Editing a nanobody against a bacterial DUF433 domain-containing protein

A tyrosine on one of the target's helices marks this binding site, with two strand leucines and a small loop nearby and polar side chains along the helix. The target is a bacterial DUF433 domain-containing protein, and the binder is a 126-residue nanobody. All structures and outcomes here are computed predictions, not measurements.

Target sequence: MVTKPVPLHLDAAGVLRVGNTLVSLDSVLAAFHDGATPEETVQQYDTISLADVYAVISYYLEHQQDIDTYLAARRTQREQLRQDIETRHPPHGIRQRLLARRKQA

Starting nanobody: QVQLVESGGGLVQAGGSLRLSCAVSGRTFRLYAMGWFRQAPGKEREFVAGIKSSGGSTYVADSAKGRFTISRDNAKNSVYLQMDSLKPEDTALYYCAATYVDIIGIFRSPEGYLYWGQGTQVTVSS

This is the structural model for those sequences.
Amino acid sequence: MVTKPVPLHLDAAGVLRVGNTLVSLDSVLAAFHDGATPEETVQQYDTISLADVYAVISYYLEHQQDIDTYLAARRTQREQLRQDIETRHPPHGIRQRLLARRKQA
Amino acid sequence: QVQLVESGGGLVQAGGSLRLSCAVSGRTFRLYAMGWFRQAPGKEREFVAGIKSSGGSTYVADSAKGRFTISRDNAKNSVYLQMDSLKPEDTALYYCAATYVDIIGIFRSPEGYLYWGQGTQVTVSS
């Protein structure tokens, strides 16, 4: 028996979007964590459907570790890019000394 | 930029075994969920097996359950597909794929993967 898929799709940049819209899963879950109801969320994002918001939140509540892993991976990739930029513009002072000590170990 | 390189394909007799390897470049391998897909001539690419980024959860297509095992080695930036009890219908081009989306409904679909290898041919003779 094939289960119905959650209304999410992955765009070319690696961002999960709700339904056939540009609204990110991150935005819907941020609203949920801020206390918004699904009804309030569709008022904020007028392109998404109420059914899709309920489906996404229901999936999140049943699979929190999976979704948290996804969100953490996105944060890690953004942090890695920031660190690569700082390597091209080296920091001064204490940070530079700590990095040098780690390389000696 | 992530690059995936499959190896280990070849010709094997029915009932035999092969181990496919996929080497993944870059320093973010531990973030990726990995999948193996296969495509026979004239058919759509189909899911074979997948492994979450944590390595604790694996998924195998019904056609391969009990015969194929997926594993990963984060120290070697590699994922493996052990294929046992091979059948002629397993003949296909096998692709390794990577995503950081661990959602099962997306995880089994080619559209849920961001990076793909070029494939390694597996041919099972009767």

Numbering runs sequentially along each chain, not by an antibody scheme. At the start, the nanobody's CDR3 covers target Tyr70, Leu10 and Leu16, while its Arg27 and Lys52 form salt bridges with target Asp84 and Asp66. Each round edits the best nanobody so far, called the reference.

1. The first round puts leucine in place of Tyr100 and glutamine in place of Asp102, both in CDR3. Tyr100 lies against target Gly14, Tyr70, Ala73, Arg74 and Gln77, hydrogen bonding to Gln77 and the Gly14 backbone; Asp102 grazes target Asp66 and Thr69. With these edits, the target is predicted to find the nanobody a tighter partner, and the variant becomes the reference. Leu100 keeps target Tyr70, Ala73 and Arg74, Gln102 stays peripheral, and binder Tyr32 takes over the bond to Gln77. A compact hydrophobic side chain may suit position 100, though this round cannot separate the edits.

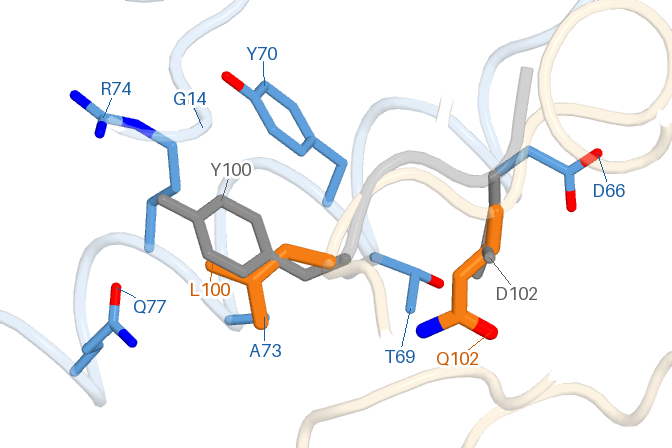
Leucine in place of Tyr100 and glutamine in place of Asp102 (old gray, new orange), with target Gly14, Asp66, Tyr70 and Gln77 in blue. Throughout, dashed lines are the polar contacts of just the one model drawn; some don't hold up in repeat predictions, and the text doesn't count them.

2. In CDR2, leucine goes in place of Ser53, which has no lasting target contact. The variant is expected to bind more weakly than the reference and is dropped. Leu53 only brushes target Thr69, so it may add hydrophobic surface without burying it.

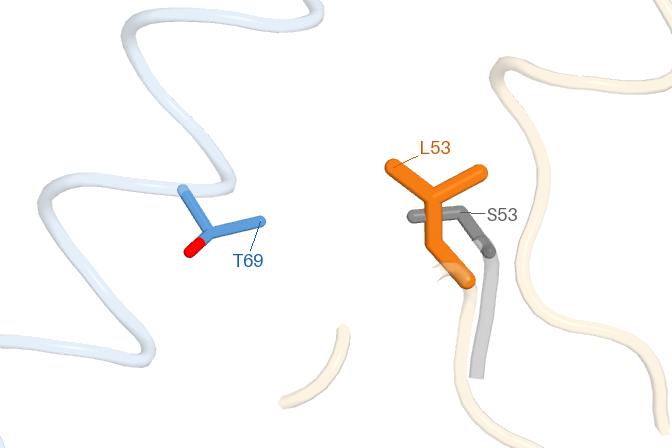
Leucine in place of Ser53, with target Thr69.

3. CDR1 takes lysine in place of Leu31 and methionine in place of Tyr32. Leu31 rests on target Ala73, Thr76 and Gln77, and Tyr32 hydrogen bonds to Gln77. The predicted verdict is strongly destabilizing for binding, so the reference stays. No reliable complex emerges; adding charge at a packing position and removing a hydroxyl could both contribute.

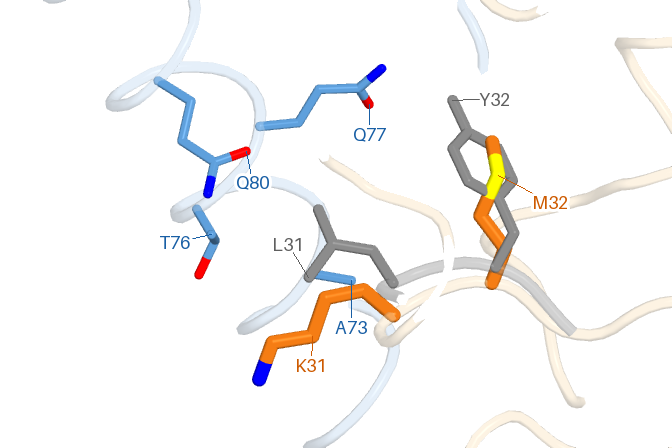
Lysine in place of Leu31 and methionine in place of Tyr32, with target Ala73, Thr76 and Gln77.

4. Next come phenylalanine in place of Tyr32, the partner of target Gln77, and arginine in place of Leu100, which meets target Tyr70, Ala73 and Arg74. The target is expected to find this a far looser partner, and neither edit is kept. The nanobody's placement becomes uncertain. Phenylalanine cannot make the hydrogen bond, and arginine may repel target Arg74.

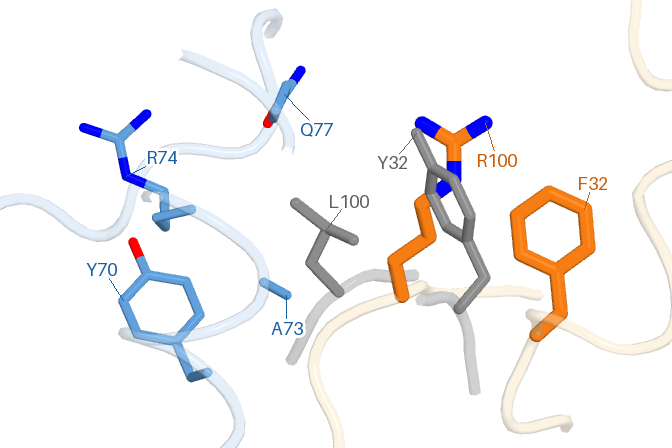
Phenylalanine in place of Tyr32 and arginine in place of Leu100, with target Tyr70, Arg74 and Gln77.

5. Late in CDR3, valine goes in place of Leu114, which now lies on the target loop at Ala12, Ala13 and Gly14. The variant is predicted to bind more strongly and becomes the reference. Val114 touches target Leu10 and Gly14, suggesting that the shorter side chain fits more snugly where strand meets loop.

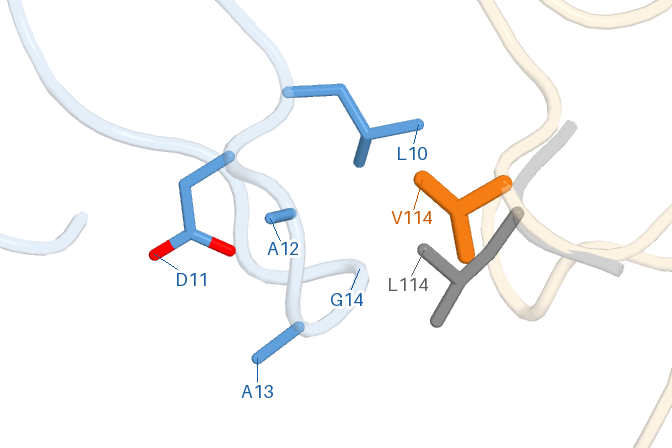
Valine in place of Leu114, with target Leu10 through Gly14.

6. The edit is isoleucine in place of Val101, a CDR3 residue touching target Leu16 and Tyr70. The computed verdict is neutral for binding, and valine stays. Ile101 also reaches target Leu10, and binder Gln102 settles against target Asp66 and Thr69, but these added contacts bring no evident benefit.

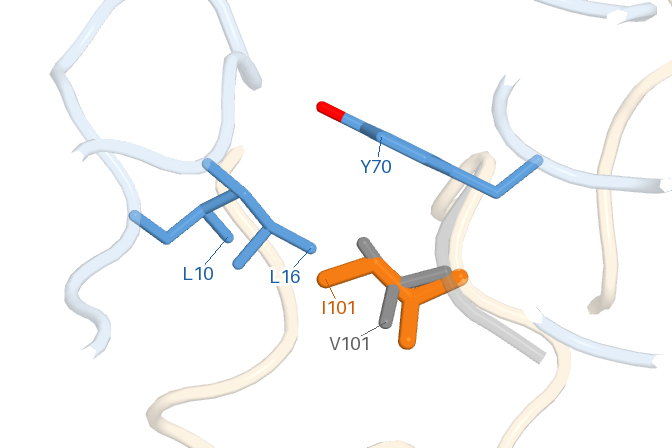
Isoleucine in place of Val101, with target Leu10, Leu16 and Tyr70.

7. This round tries valine in place of CDR1's Arg27 and threonine in place of Val114. Arg27 touches target Gln80 and pairs with Asp84; Val114 meets target Leu10 and Gly14. The target is predicted to find this a looser partner, so the reference holds. The nanobody docks differently, with Thr114 on target Gln65 and Asp66 and Val27 skimming target His63. Altering two separate anchors may let it shift.

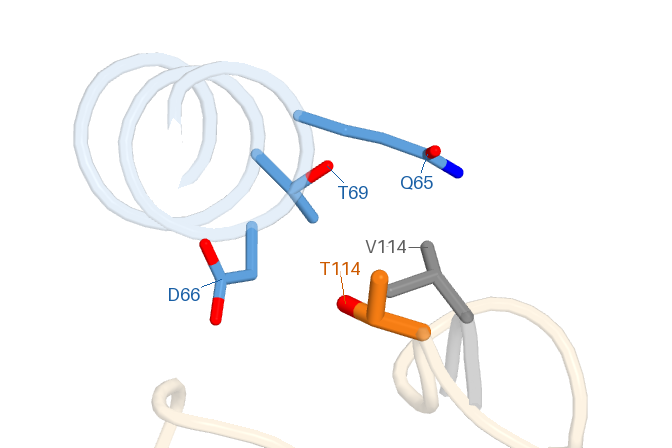
Threonine in place of Val114, with target Gln65, Asp66 and Thr69 and the old binder laid onto the new pose.

8. CDR3 receives tryptophan in place of Val101, lysine in place of Ile104 and methionine in place of Tyr115. Val101 contacts target Leu16 and Tyr70, while the other two graze target Asp66 and Ala13, respectively. The variant is predicted to show weaker binding and is set aside. Trp101 meets target Leu10 and Leu16 and hydrogen bonds to Tyr59, but loses Tyr70; Lys104 and Met115 make no stable contact. The indole may be too bulky, though any of the edits could be responsible.

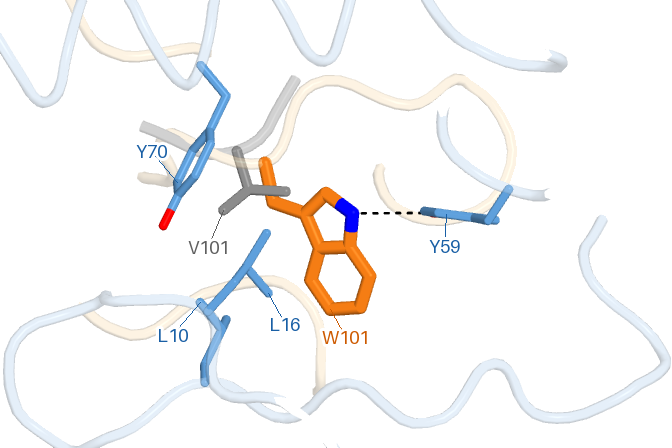
Tryptophan in place of Val101, with target Leu10, Leu16, Tyr59 and Tyr70.

9. The same loop takes isoleucine in place of Val101, proline in place of Ile104 and histidine in place of Gly105. Val101 sits on target Leu16 and Tyr70, Ile104 grazes target Asp66, and Gly105 has no regular partner. The predicted verdict is stabilizing for binding, and all three edits are carried forward. His105 lies against target Tyr59 and hydrogen bonds to it, Pro104 stays marginal, and the added contacts of round 6 return. Since isoleucine alone is neutral, the gain plausibly comes from histidine's contact, proline's stiffening of the loop, or both.

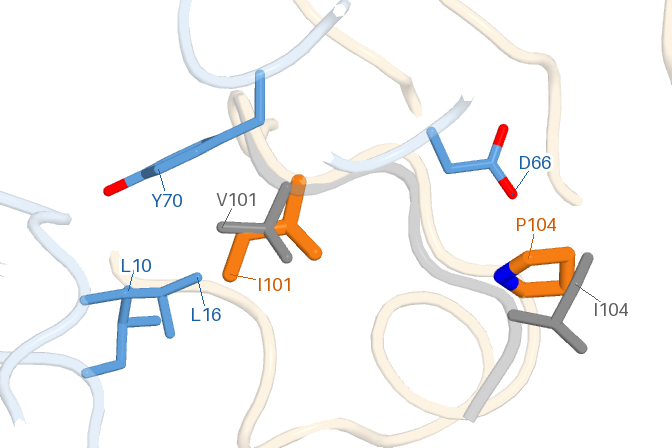
Isoleucine in place of Val101 and proline in place of Ile104, with target Leu10, Leu16, Asp66 and Tyr70.

10. The edits are glutamate in place of Arg27, phenylalanine in place of Tyr32 and aspartate in place of CDR3's Tyr113. The old residues respectively pair with target Asp84, bond to Gln77 and brush Leu10. The target is expected to find this a much looser partner, and the reference stands. No dependable pose is found. Repulsion from target Asp84 and the missing hydrogen bond are plausible causes.

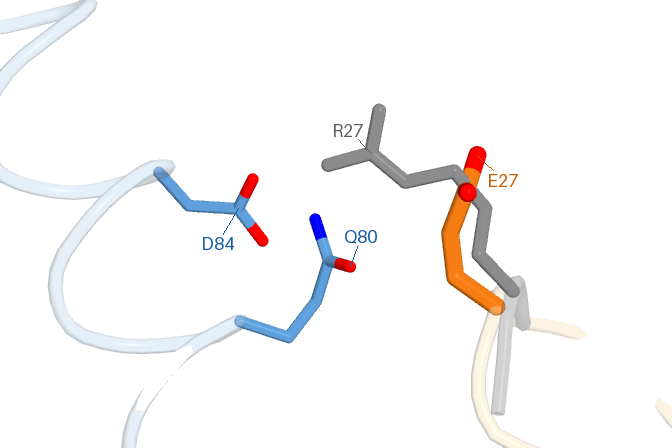
Glutamate in place of Arg27, laid onto the earlier design's pose, with target Gln80 and Asp84.

11. This round puts glutamine in place of Leu100, serine in place of His105 and leucine in place of Val114. On the target, the first covers Tyr70 and Arg74, the second Tyr59, and the third Leu10 and Gly14. The variant is expected to bind far more weakly and is discarded. It cannot be placed with confidence, perhaps because three CDR3 footholds change at once.

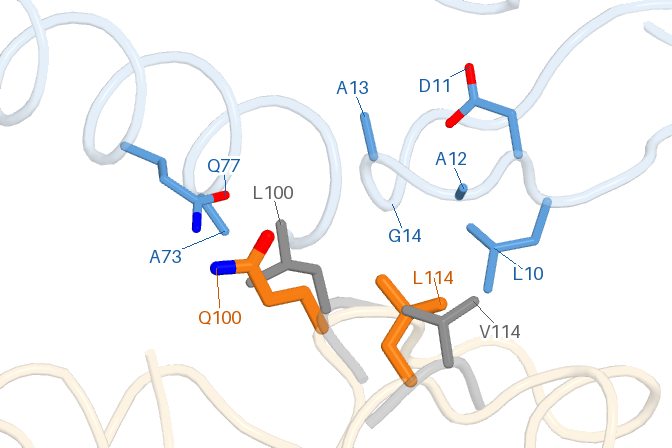
Glutamine in place of Leu100 and leucine in place of Val114, with target Leu10, Gly14, Ala73 and Gln77.

12. Tryptophan goes in place of Val114, the neighbor of target Leu10 and Gly14. The computed verdict is strongly destabilizing for binding, so valine remains. Trp114 lies on target Ala12, Ala13 and Gly14 and misses Leu10, as leucine does just before round 5. This corner seems to have room only for a small side chain.

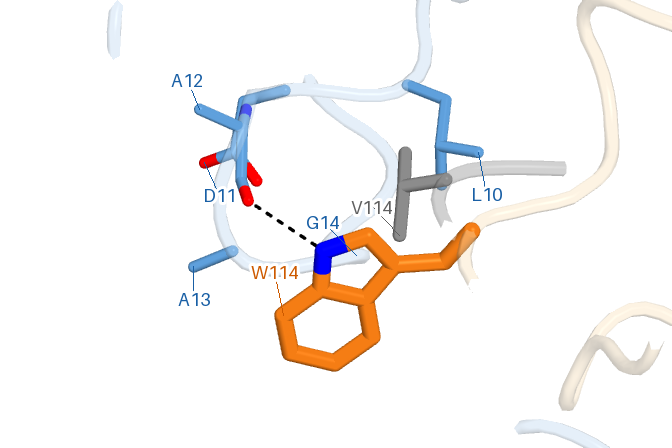
Tryptophan in place of Val114, with target Leu10 through Gly14.

13. Serine in place of Arg30, a CDR1 residue grazing target Thr76, accompanies tyrosine in place of His105, the partner of target Tyr59. The target is predicted to find this a looser partner, and both edits are dropped. Ser30 makes no lasting contact, Tyr105 leaves Tyr59 for target Val6, and binder Ile103 loses target His63. The larger ring probably cannot copy histidine's geometry, although losing Arg30 may also matter.

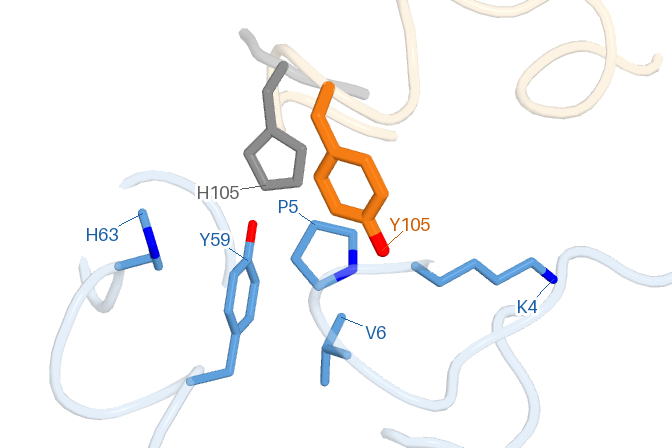
Tyrosine in place of His105, with target Val6, Tyr59 and His63.

14. Valine goes in place of Leu100, which rests on target Tyr70 and Arg74. The variant is predicted to show weaker binding than the reference, so leucine stays. Val100 touches target Tyr70 and Ala73 but appears too short to reach Arg74.

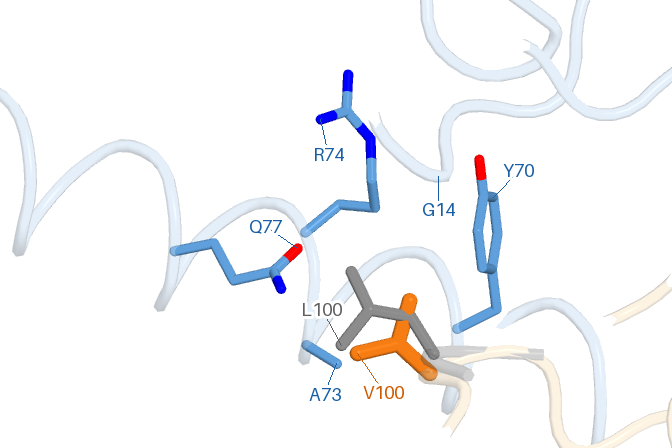
Valine in place of Leu100, with target Tyr70, Ala73 and Arg74.

15. Next are isoleucine in place of Leu100, on target Tyr70 and Arg74, and leucine in place of Tyr115, which skims target Ala13. The predicted verdict is neutral for binding, leaving the reference unchanged. Ile100 keeps both contacts and adds target Ala73 and Gln77, while Leu115 has no steady partner. Isoleucine, the same size as leucine, seems to fill the space comparably.

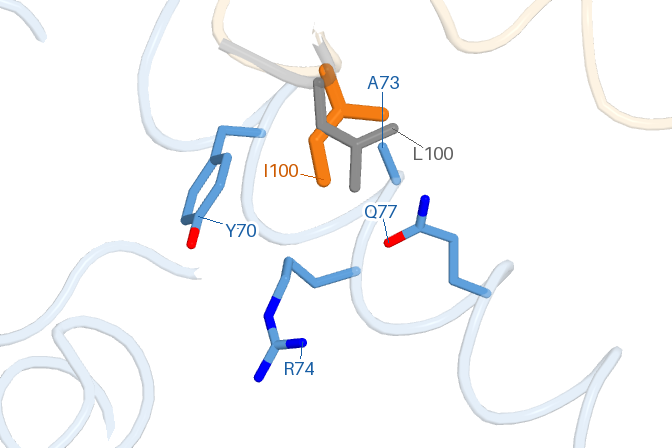
Isoleucine in place of Leu100, with target Tyr70, Ala73, Arg74 and Gln77.

16. Tyrosine returns in place of Leu100, which contacts target Tyr70 and Arg74. The target is expected to find this a far looser partner, and leucine is retained. Tyr100 instead touches and hydrogen bonds to target Gln77; binder Tyr32 loses that bond, and binder Gln102 lifts off target Asp66 and Thr69. The ring apparently displaces its neighbors, which supports leucine as a source of the gain in round 1.

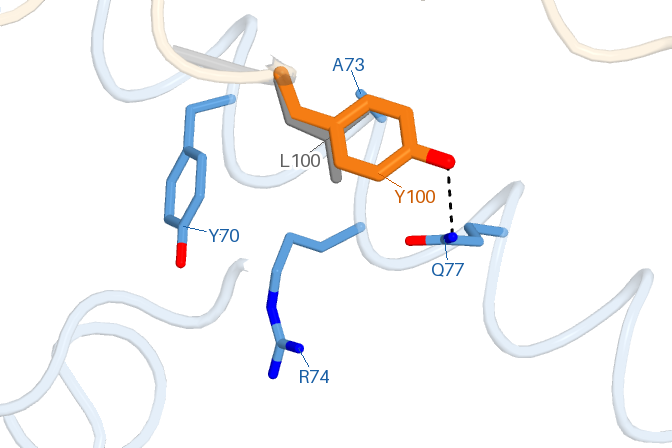
Tyrosine in place of Leu100, with target Tyr70, Arg74 and Gln77.

17. This round tries asparagine in place of Tyr32, glutamate in place of CDR3's Gly112 and lysine in place of Tyr115. Tyr32 bonds to target Gln77, and the others lightly touch target Leu10 and Ala13, respectively. The variant is expected to bind more weakly and is not kept. Glu112 gains a salt bridge with target Lys4, but Asn32 and Lys115 hold nothing, and binder Ile101 loses target Tyr70. The new charge pair seemingly cannot offset those losses.

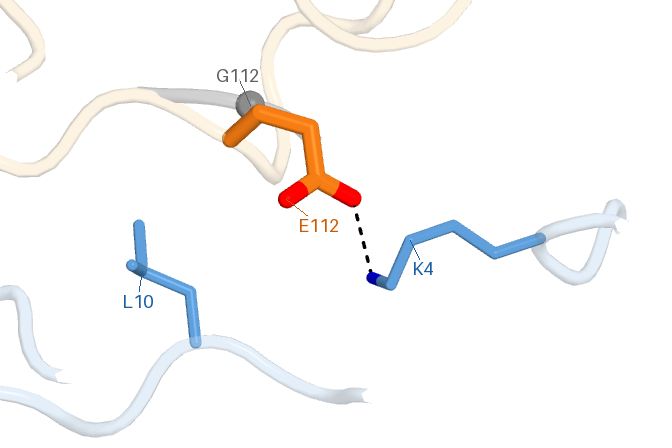
Glutamate in place of Gly112, with target Lys4 and Leu10.

18. The edits are valine in place of Ile101, which meets target Leu10, Leu16 and Tyr70, and glycine in place of Gln102, which meets target Asp66 and Thr69. The computed verdict is neutral for binding, and the reference holds. Val101 gives up Leu10 and Gly102 merely brushes Asp66, suggesting that the lost contacts contribute little.

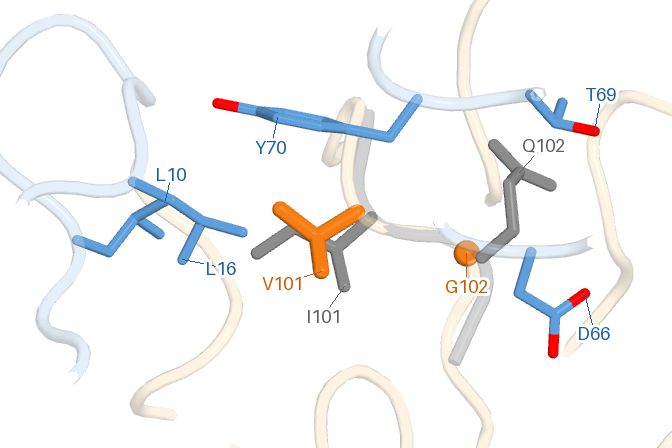
Valine in place of Ile101 and glycine in place of Gln102, with target Leu10, Leu16, Asp66, Thr69 and Tyr70.

19. CDR3 takes isoleucine in place of Leu100, tyrosine in place of Ile101 and leucine in place of Ile103. On the target, the first touches Tyr70 and Arg74, the second Leu10, Leu16 and Tyr70, and the third Tyr59, His63 and Ile67. The target is predicted to find this a much looser partner, so the reference stays. No trustworthy pose results. Since Ile100 is tolerated in round 15, crowding at 101 or the altered shape at 103 is the likelier cause.

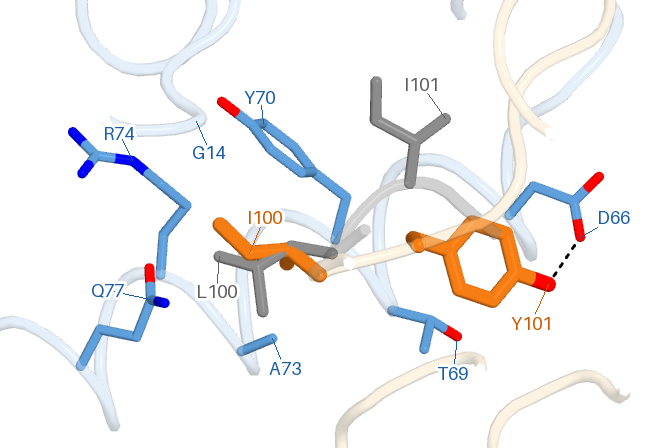
Isoleucine in place of Leu100 and tyrosine in place of Ile101, with target Gly14, Tyr70 and Arg74.

The best design overall comes from round 9 and is predicted to bind far better than the start, with a confidently modelled interface. It carries Leu100, Ile101, Gln102, Pro104, His105 and Val114.

Final nanobody: QVQLVESGGGLVQAGGSLRLSCAVSGRTFRLYAMGWFRQAPGKEREFVAGIKSSGGSTYVADSAKGRFTISRDNAKNSVYLQMDSLKPEDTALYYCAATLIQIPHIFRSPEGYVYWGQGTQVTVSS

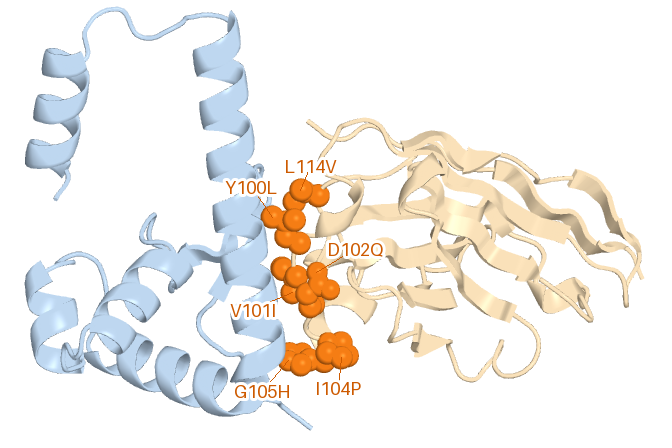
The final complex, with the target pale blue, the binder pale orange and side chains that differ from the start as orange spheres.

For this target, the predictions favor a CDR3 of closely sized aliphatic side chains. That means leucine or isoleucine at binder position 100 against target Tyr70 and Arg74, valine or isoleucine at 101 against target Leu16 and Tyr70, and valine at 114 against target Leu10 and Gly14. They also favor Ile103 and His105 on target Tyr59, alongside binder Pro104, although these positions are edited only in combination. Position 102 appears tolerant.

Around this core, the favored design keeps binder Leu31 on target Ala73 and Thr76, Tyr32 bonded to target Gln77, and Arg27 and Lys52 paired with target Asp84 and Asp66, though none is tested alone. The predictions disfavor tyrosine or valine at 100, larger residues at 114 and leucine at 53. Combined edits also caution against polar residues at 100, aromatic rings at 101 and giving up the CDR1 contacts.